Scientist: The target is an RNA-binding protein from Oscillospiraceae, possibly a single domain of it.

Target sequence: MELKGVVAKSAAGHDKDSFYLVVRDDGEFCYIADGRRRKLEKPKRKNKKHLKPTKTVVDVSSVKTDKQLRGILKAFNNSSEED

Starting minibinder sequence: SPEVSWSELREALRVAKRAAPPLLERLERAAREGDPDEFMLSLIKLGMRLENDEKYEPYSPIFQKAFNQFIAIEDEAEKLEFIRRVEELIKEVR

Co-folded model of the target and the binder:
């Protein structure tokens, strides 16, 4: 399943329980960013089985900056309401 | 163009009034204050809230479409016009 643009929760590793935007999908792997530790210019490669997709799909071509990405993901993270 | 239908958005806002009144009020406040970041956040949250209710789930994609249309706007005056138009729709369904 193509995941580009999907907002997904990580199920594993140091990224566990945080939300990310899938900025690229190469078939078996996805590349994720959150505009914080995983910046748009250096997304992290993740196995799709370690991601829990939400139903939210973002037009990746419209996401130009890490600040914009952080703003989008604020809706998904409980702690983002404090920011 | 792939723009949101204003009649579809009006109906989705009417649904949001029933399904999530505090979140609709948050969207309206963001629109009135002209706060693009809070406006964007409220659209996302409305889509998320409606998708969790089987009765209202069909309206969630309309908010997602509006959100994606909004973030694609690069011109600030056009962004403010989009916000103003949505505020007008919210007033129509109150």
């Amino acid at each position: 399943m193509e995941l580009k643009g999907v907002v997904a929760k990580s199920a594993a590793g140091h990224d566990k329980d945080s939300f990310y935007l899938v900025v690229r999908d190469d078939g078996e792997f996805c590349y994720i960013a959150d505009g914080r530790r995983r910046k748009l210019e250096k997304p992290k490669r993740k196995n799709k089985k370690h991601l829990k997709p939400t139903k939210t799909v973002v037009d990746v071509s419209s996401v130009k900056t890490d600040k914009q990405l952080r703003g989008i993901l604020k809706a998904f993270n409980n702690s983002s309401e404090e920011d | 163009s792939p723009e949101v239908s204003w009649s579809e958005l009006r109906e989705a806002l009417r649904v949001a009034k029933r399904a999530a009144p505090p979140l609709l009020e948050r969207l309206e406040r963001a629109a009135r204050e002209g706060d693009p970041d809070e406006f964007m956040l409220s659209l996302i949250k409305l889509g998320m809230r409606l998708e969790n209710d089987e009765k209202y789930e069909p309206y969630s994609p309309i908010f997602q479409k509006a959100f994606n249309q909004f973030i694609a706007i690069e011109d600030e005056a056009e962004k403010l016009e989009f916000i103003r138009r949505v505020e007008e729709l919210i007033k129509e369904v109150r």

Colleague: The structures are modeled, so every effect on binding is a prediction rather than a measurement.

Scientist: The first swap is F67I. The binder's Phe67, on helix 4, rests against target Val58 and Ile72. How does isoleucine do?

Colleague: It ranks worse than the starting design, which remains our reference. Ile67 makes no lasting contact, and binder Gln64 loses its hydrogen bond to the backbone of target Lys55. Binder Ile71 picks up target Ile72, but a short, branched side chain probably cannot replace the ring's reach.

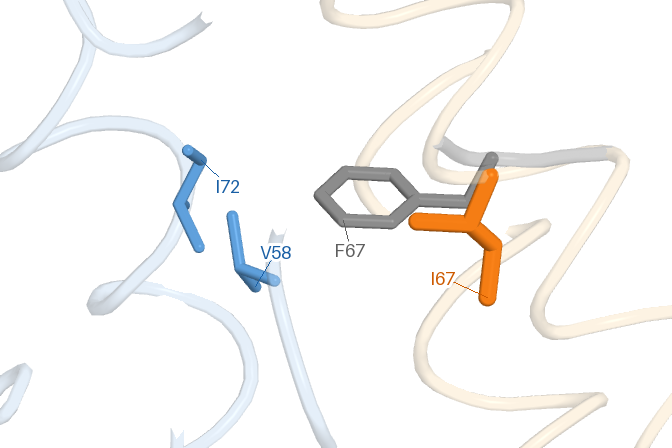
F67I beside target Val58 and Ile72, with the old side chain gray, the new one orange and target residues blue. Dashes in these pictures mark polar contacts in a single prediction; the text goes by what most predictions agree on, which may be fewer bonds.

Scientist: What about K45Y, M48Y, I71V and A72F together? On helix 3, Lys45 and Met48 touch target Ala75, with Lys45 also pairing with target Glu81 and Met48 reaching target Phe76. On helix 4, Ile71 leans on target Ser62 and Ala72 grazes it.

Colleague: This is a far poorer predicted binder, with no reliable placement on the target. Three new rings may crowd the interface, but no single swap can be blamed.

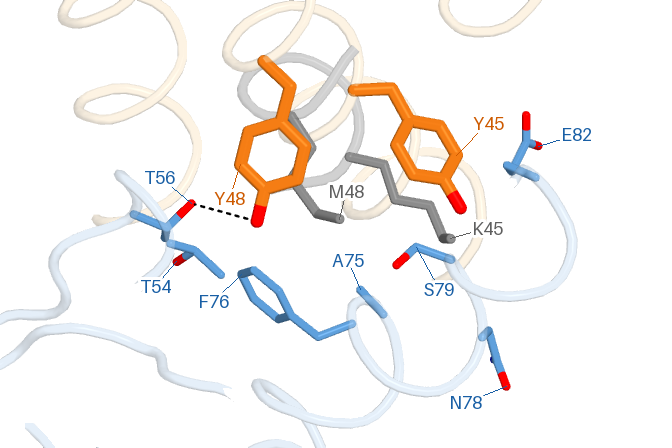
M48Y and K45Y, with target residues including Ala75 and Phe76.

Scientist: And A72Q alone, where the alanine only brushes target Ser62?

Colleague: It ranks far worse, and the complex becomes uncertain. A longer polar side chain may fit badly where helix 4 approaches the target, though the contacts cannot confirm that.

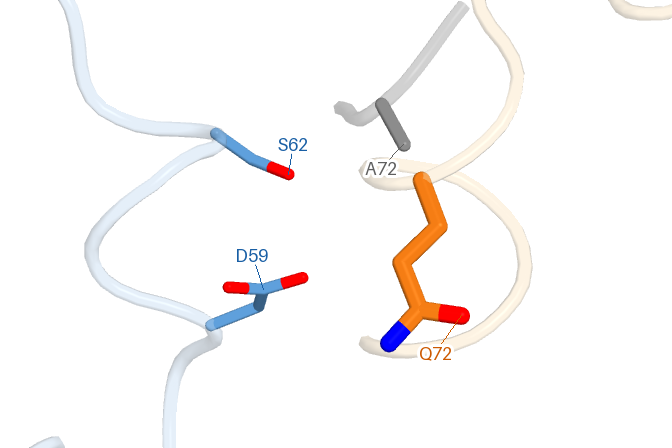
A72Q near target Asp59 and Ser62.

Scientist: Next is L41Y, on helix 3. The leucine lies against Lys74 and Ala75 in a target helix.

Colleague: That variant is superior by the score and becomes the reference. Tyr41 keeps the same partners. Its broad ring plausibly covers the alanine and the lysine's carbon chain more fully, while its hydroxyl suits polar surroundings.

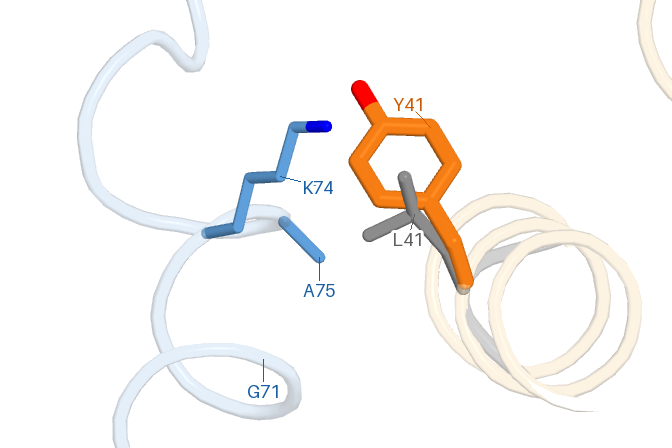
L41Y with target Gly71, Lys74 and Ala75.

Scientist: With Tyr41 in place, what does R49D do? Arg49, on helix 3, just reaches target Glu82.

Colleague: It is far inferior by the score. Asp49 has no stable partner, binder Ile44 shifts from target Ile72 and Ala75 to Thr56, and binder Gln64 loses its bond to target Lys55. The new negative charge may be repelled by the target's acidic tail, disturbing the neighboring packing.

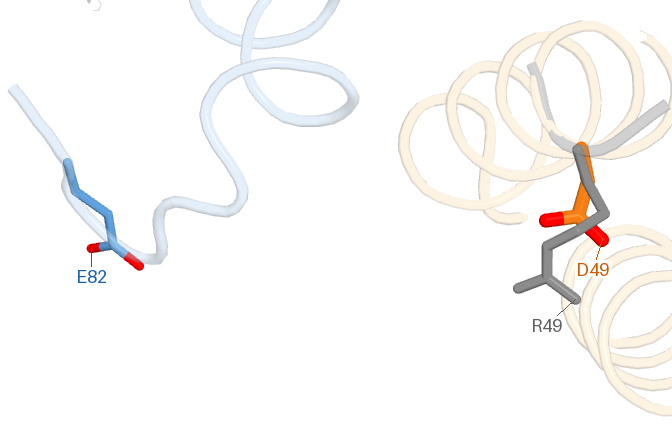
R49D near target Glu82.

Scientist: R26H changes a helix 2 arginine that forms a salt bridge with target Asp83. What follows?

Colleague: The ranking is about the same, so the reference stays. His26 holds no target residue, but a salt bridge appears between binder Glu38 and target Lys74. That may compensate, or the original bridge to the tail may be worth little.

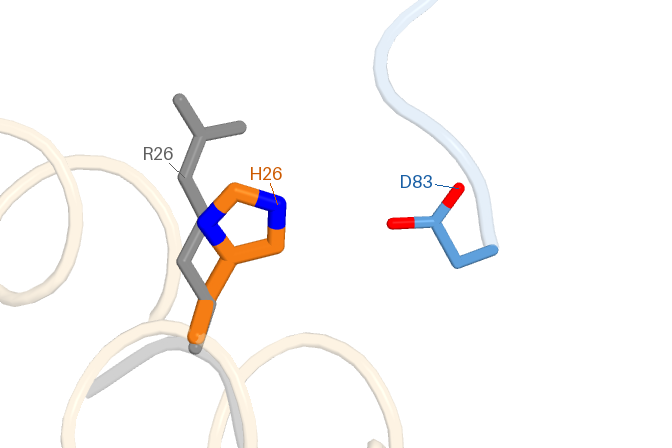
R26H near target Asp83.

Scientist: Suppose R26H comes with Q64H, N68D and I71L. Arg26 pairs with target Asp83, and Ile71 meets target Ser62. On helix 4, Gln64 hydrogen-bonds to the target backbone at Lys55 and Val57, while Asn68 does so at Val57 and Asp59 and touches Val58.

Colleague: The combination ranks far worse and has no dependable docking. R26H is harmless alone, so suspicion falls on the others. Aspartate lacks asparagine's hydrogen-bond donor and would bring negative charge near target Asp59, but its effect isn't isolated.

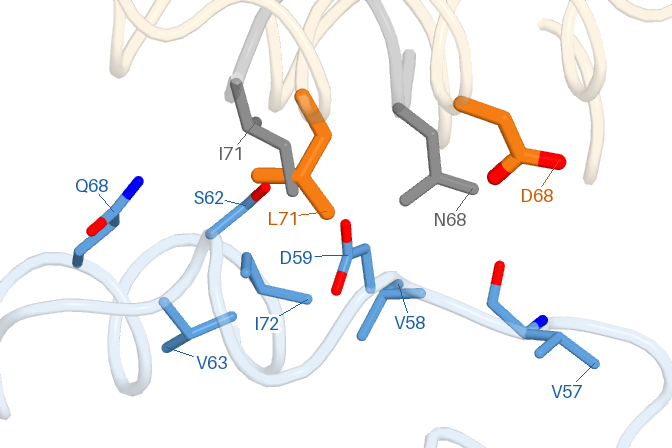
I71L and N68D, with target residues including Val57, Asp59 and Ser62.

Scientist: Now Y41F, R49Q, F67L and A72K. On the target, Tyr41 covers Lys74 and Ala75, Phe67 covers Val58 and Ile72, Arg49 skims Glu82, and Ala72 skims Ser62.

Colleague: The result is a poorer predicted binder. Phe41 keeps its partners and adds target Asn78, and Lys72 lightly meets target Asp59 and Ser62, so a long side chain there doesn't always prevent docking. Gln49 and Leu67 hold nothing. Binder Met48 also leaves target Ala75, and binder Asn68 leaves target Val58. Losing the ring at 67 is one plausible cause.

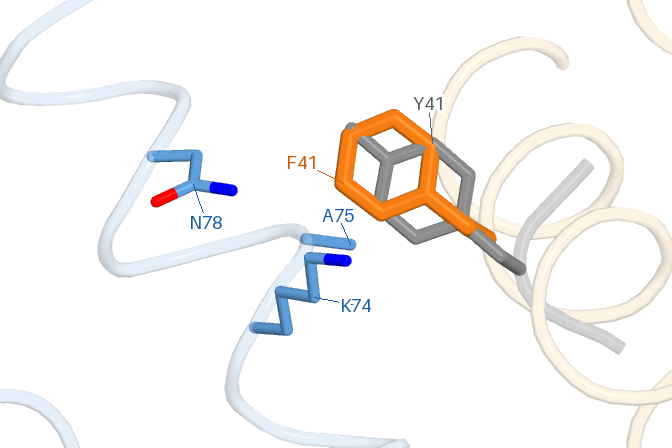
Y41F with target Lys74, Ala75 and Asn78.

Scientist: How about I71T by itself? The isoleucine sits against target Ser62.

Colleague: By the score it is far inferior, and its position on the target is unresolved. Threonine is smaller and more polar, so I infer that this site needs hydrophobic bulk, despite the neighboring serine.

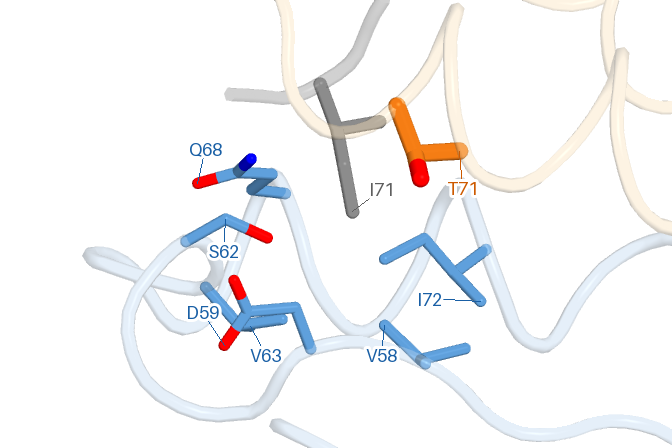
I71T, with target residues including Val58, Ser62 and Ile72.

Scientist: E57V is on helix 4, where the reference's glutamate makes only glancing contact with target Lys55. Does that matter?

Colleague: It ranks about level with the reference and isn't kept. Val57 has no regular partner, which suggests that the contact contributes little.

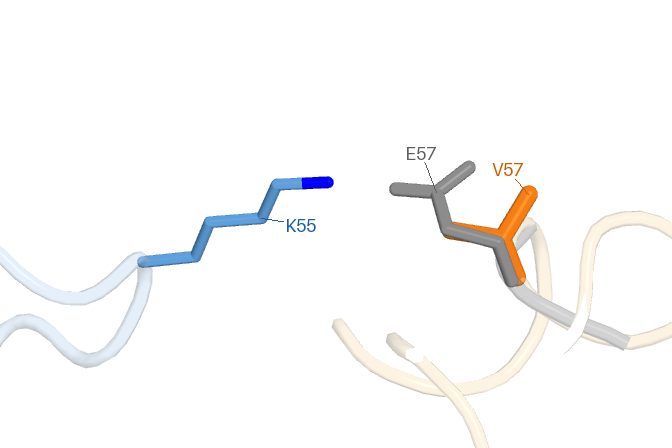
E57V near target Lys55.

Scientist: Then take R26G, R49L, E57Q and F67L. Arg26 bridges to target Asp83, Arg49 and Glu57 graze target Glu82 and Lys55 respectively, and Phe67 lies on target Val58 and Ile72.

Colleague: That set ranks worse. Gly26 and Leu49 are out of contact, Gln57 still grazes target Lys55, and Leu67 only brushes target Thr56. Binder Lys45, Gln64 and Ile71 gain contacts with target Glu82, Val57 and Ile72 respectively, but Gln64 loses its bond to target Lys55, and binder Asn68 its packing against target Val58. The missing ring is again a suspect, though not the only one.

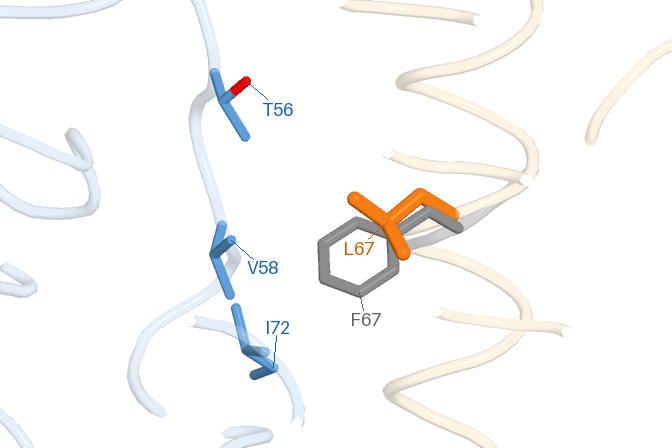
F67L with target Thr56, Val58 and Ile72.

Scientist: What happens with E51A? This helix 3 glutamate rests against target Lys55.

Colleague: The score shows no real difference, and the reference stands. Ala51 still touches that lysine and hydrogen-bonds to it through the binder's backbone, so the acidic group seems dispensable here.

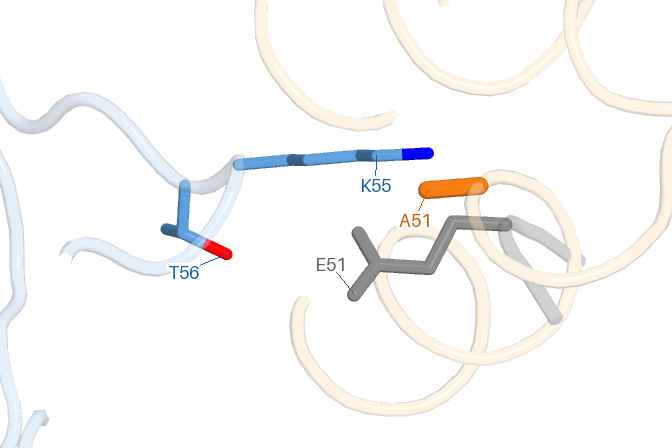
E51A with target Lys55 and Thr56.

Scientist: And Q64A, replacing the glutamine that bonds to the backbone of target Lys55 and Val57?

Colleague: It makes a poorer predicted binder. Ala64 loses contact altogether. Glutamine's amide can both donate and accept hydrogen bonds along an exposed loop backbone, and a methyl group offers neither, which likely explains the drop.

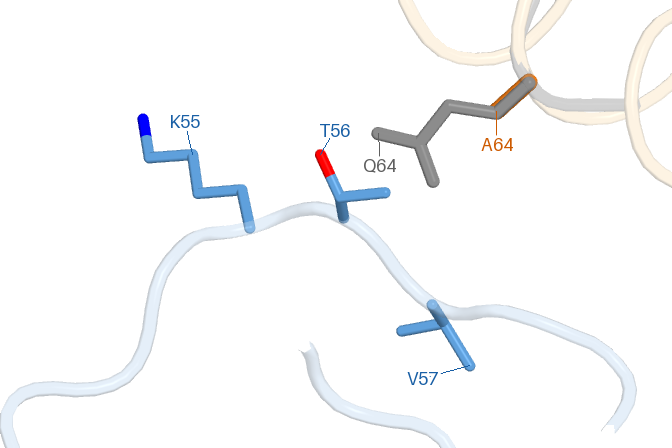
Q64A with target Lys55, Thr56 and Val57.

Scientist: Next come P22G and L23R on helix 2, G47I on helix 3, and A72G. Pro22 grazes target Asp83, Ala72 grazes target Ser62, and Leu23 and Gly47 have no consistent partners.

Colleague: This variant ranks better, and all four swaps enter the reference. Arg23 hydrogen-bonds to the backbone of target Glu81, Ile47 just reaches target Thr56, Gly72 still grazes target Ser62, and Gly22 makes no contact. Binder Arg26 and Tyr41 now engage target Glu81, and binder Glu51 hydrogen-bonds to target Thr56. Positive charge by the acidic tail and added bulk by the loop could both help, but the credit can't be divided.

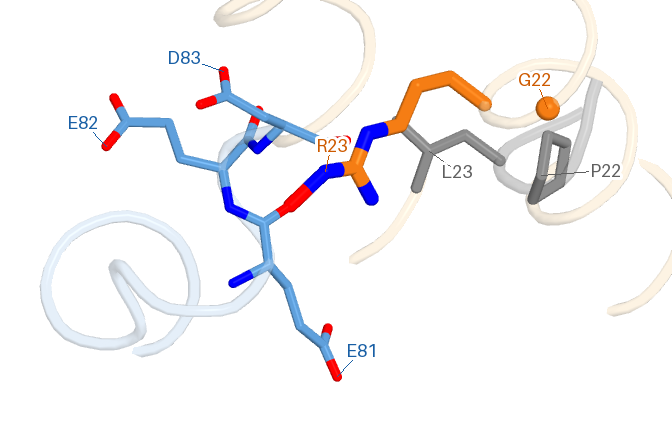
L23R and P22G near target Glu81, Glu82 and Asp83.

Scientist: On that background, consider R26M, Y41K, M48Q and G72Y. Arg26 pairs with target Glu81. Tyr41 touches target Lys74, Ala75 and Glu81 and hydrogen-bonds to Asn78 and Glu81. Met48 covers target Ala75 and Phe76, and Gly72 is close to target Ser62.

Colleague: It is a much poorer predicted binder, with no trustworthy bound arrangement. Making two packing residues more polar could weaken the interface, and a ring at 72 could crowd it. Those remain guesses.

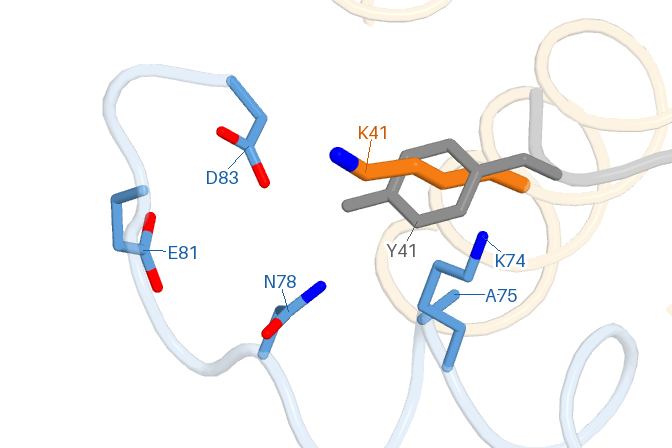
Y41K, with target residues including Lys74, Ala75 and Asn78.

Scientist: What of S42Y? That helix 3 serine has no sustained contact with the target.

Colleague: It is superior by the score, so Tyr42 joins the reference. The tyrosine only brushes target Glu81, while the backbone of binder Ile71 loses a hydrogen bond to target Gln68. These contacts don't explain the gain well.

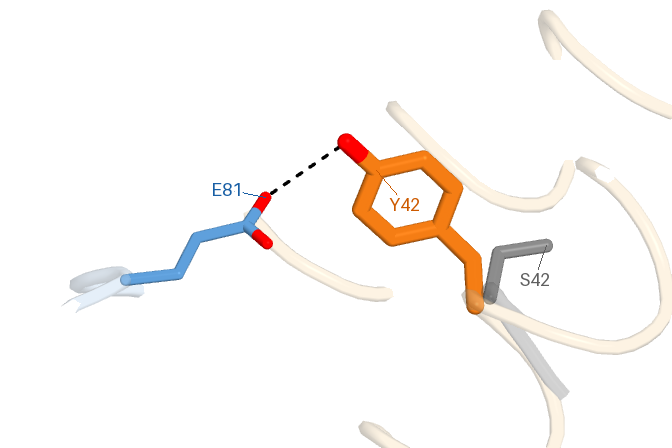
S42Y near target Glu81.

Scientist: E8D is on helix 1, where the glutamate doesn't engage the target. Any effect?

Colleague: Its rank is essentially unchanged, and it isn't adopted. Asp8 makes no contact either, and keeping the same charge away from the interface probably alters little.

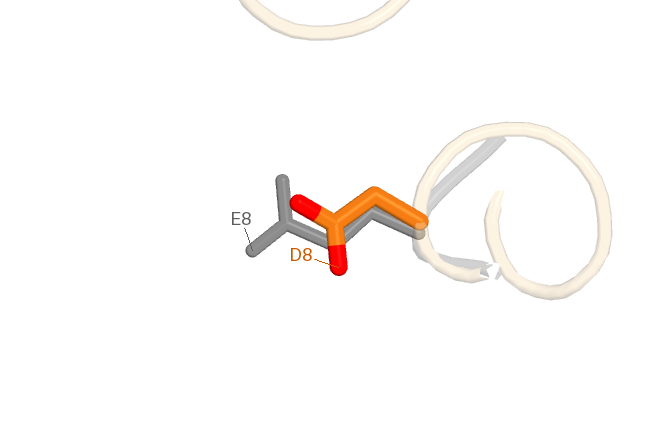
E8D, with no target residue close enough to be drawn.

Scientist: And I71L on its own, at the isoleucine touching target Ser62?

Colleague: It is a comparable predicted binder, so the reference keeps Ile71. Leu71 touches target Ser62 and Ile72. Together with the threonine result, this suggests that size and hydrophobicity count more than exact shape. It also points toward Q64H or N68D in the earlier combination containing I71L, although the background differs.

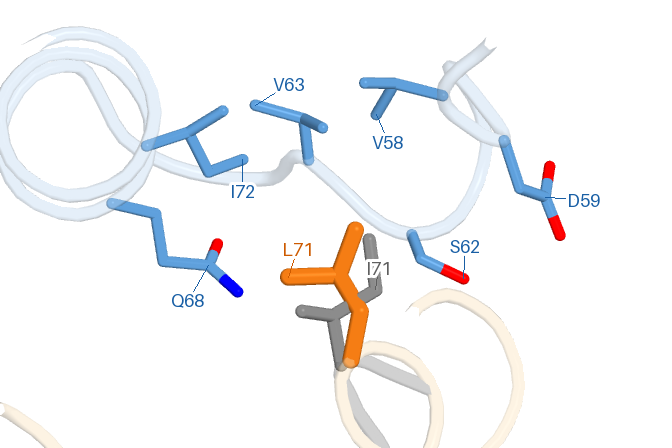
I71L, with target residues including Ser62 and Ile72.

Scientist: How do R26Q, Y41F, I47S and M48L fare? Arg26 bridges to target Glu81, and Tyr41 covers target Lys74 and Ala75 while bonding to Asn78. Ile47 rests on target Thr56, and Met48 on target Ala75 and Phe76.

Colleague: They rank worse. Gln26 and Ser47 lose their partners, Phe41 keeps its packing without the hydrogen bond, and Leu48 retains only target Phe76. Binder Glu51 also loses its hydrogen bonds to target Lys55 and Thr56. Several modest losses may add up.

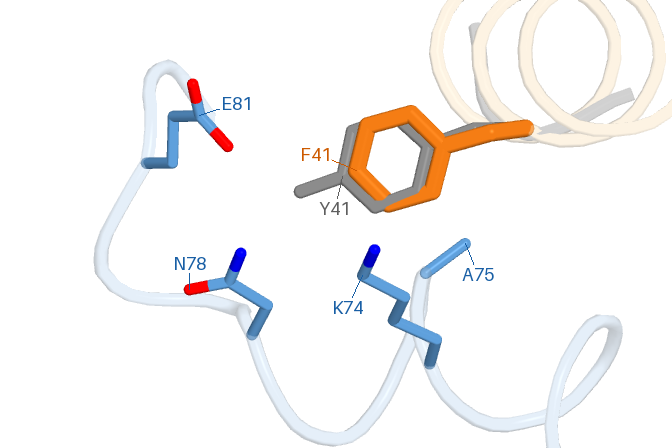
Y41F with target Lys74, Ala75, Asn78 and Glu81.

Scientist: Which design is best overall?

Colleague: The one carrying P22G, L23R, Y41 from L41Y, S42Y, G47I and A72G. It ranks far better than the start, and its modeled interface is confident.

Final sequence: SPEVSWSELREALRVAKRAAPGRLERLERAAREGDPDEFMYYLIKLIMRLENDEKYEPYSPIFQKAFNQFIGIEDEAEKLEFIRRVEELIKEVR

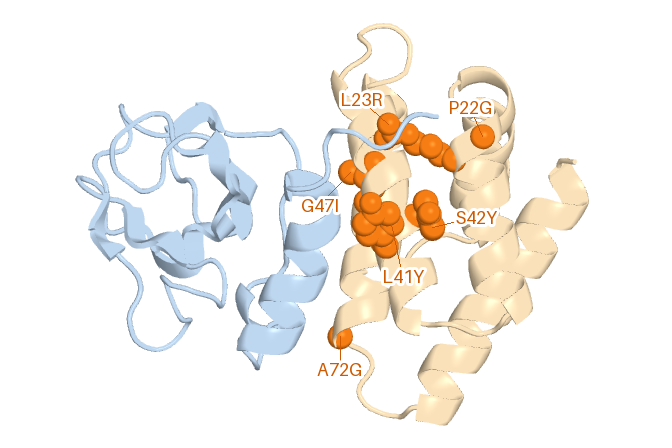
The final complex, with the target pale blue, the binder pale orange and side chains that differ from the start as orange spheres.

Scientist: So what does this target want from a binder?

Colleague: The predictions favor a hydrophobic face on binder helix 3, with Met40, Ile44 and Met48 covering the target helix around Ile72, Ala75 and Phe76. Tyrosine is preferred to leucine at binder position 41, where it lies over target Lys74 and Ala75 and can bond to Asn78. Tyrosine also helps at 42, for unclear reasons.

On binder helix 4, they favor an aromatic ring at 67 against target Val58 and Ile72, and isoleucine or leucine at 71. The amides of binder Gln64 and Asn68 hold the backbone of the target loop from Lys55 to Asp59, with the evidence clearest for Gln64. Binder Ile47 and Glu51 meet the same loop at Thr56.

Basic binder residues at 23, 26 and 45 face the target's acidic tail, though Arg26 appears replaceable when tested alone, as do binder Glu8, Glu51 and Glu57. The predictions argue against aspartate at binder position 49, threonine at 71, and giving up the ring at 67 or the amide at 64. At binder position 72 they favor glycine or alanine, since every variant with something larger there ranks worse.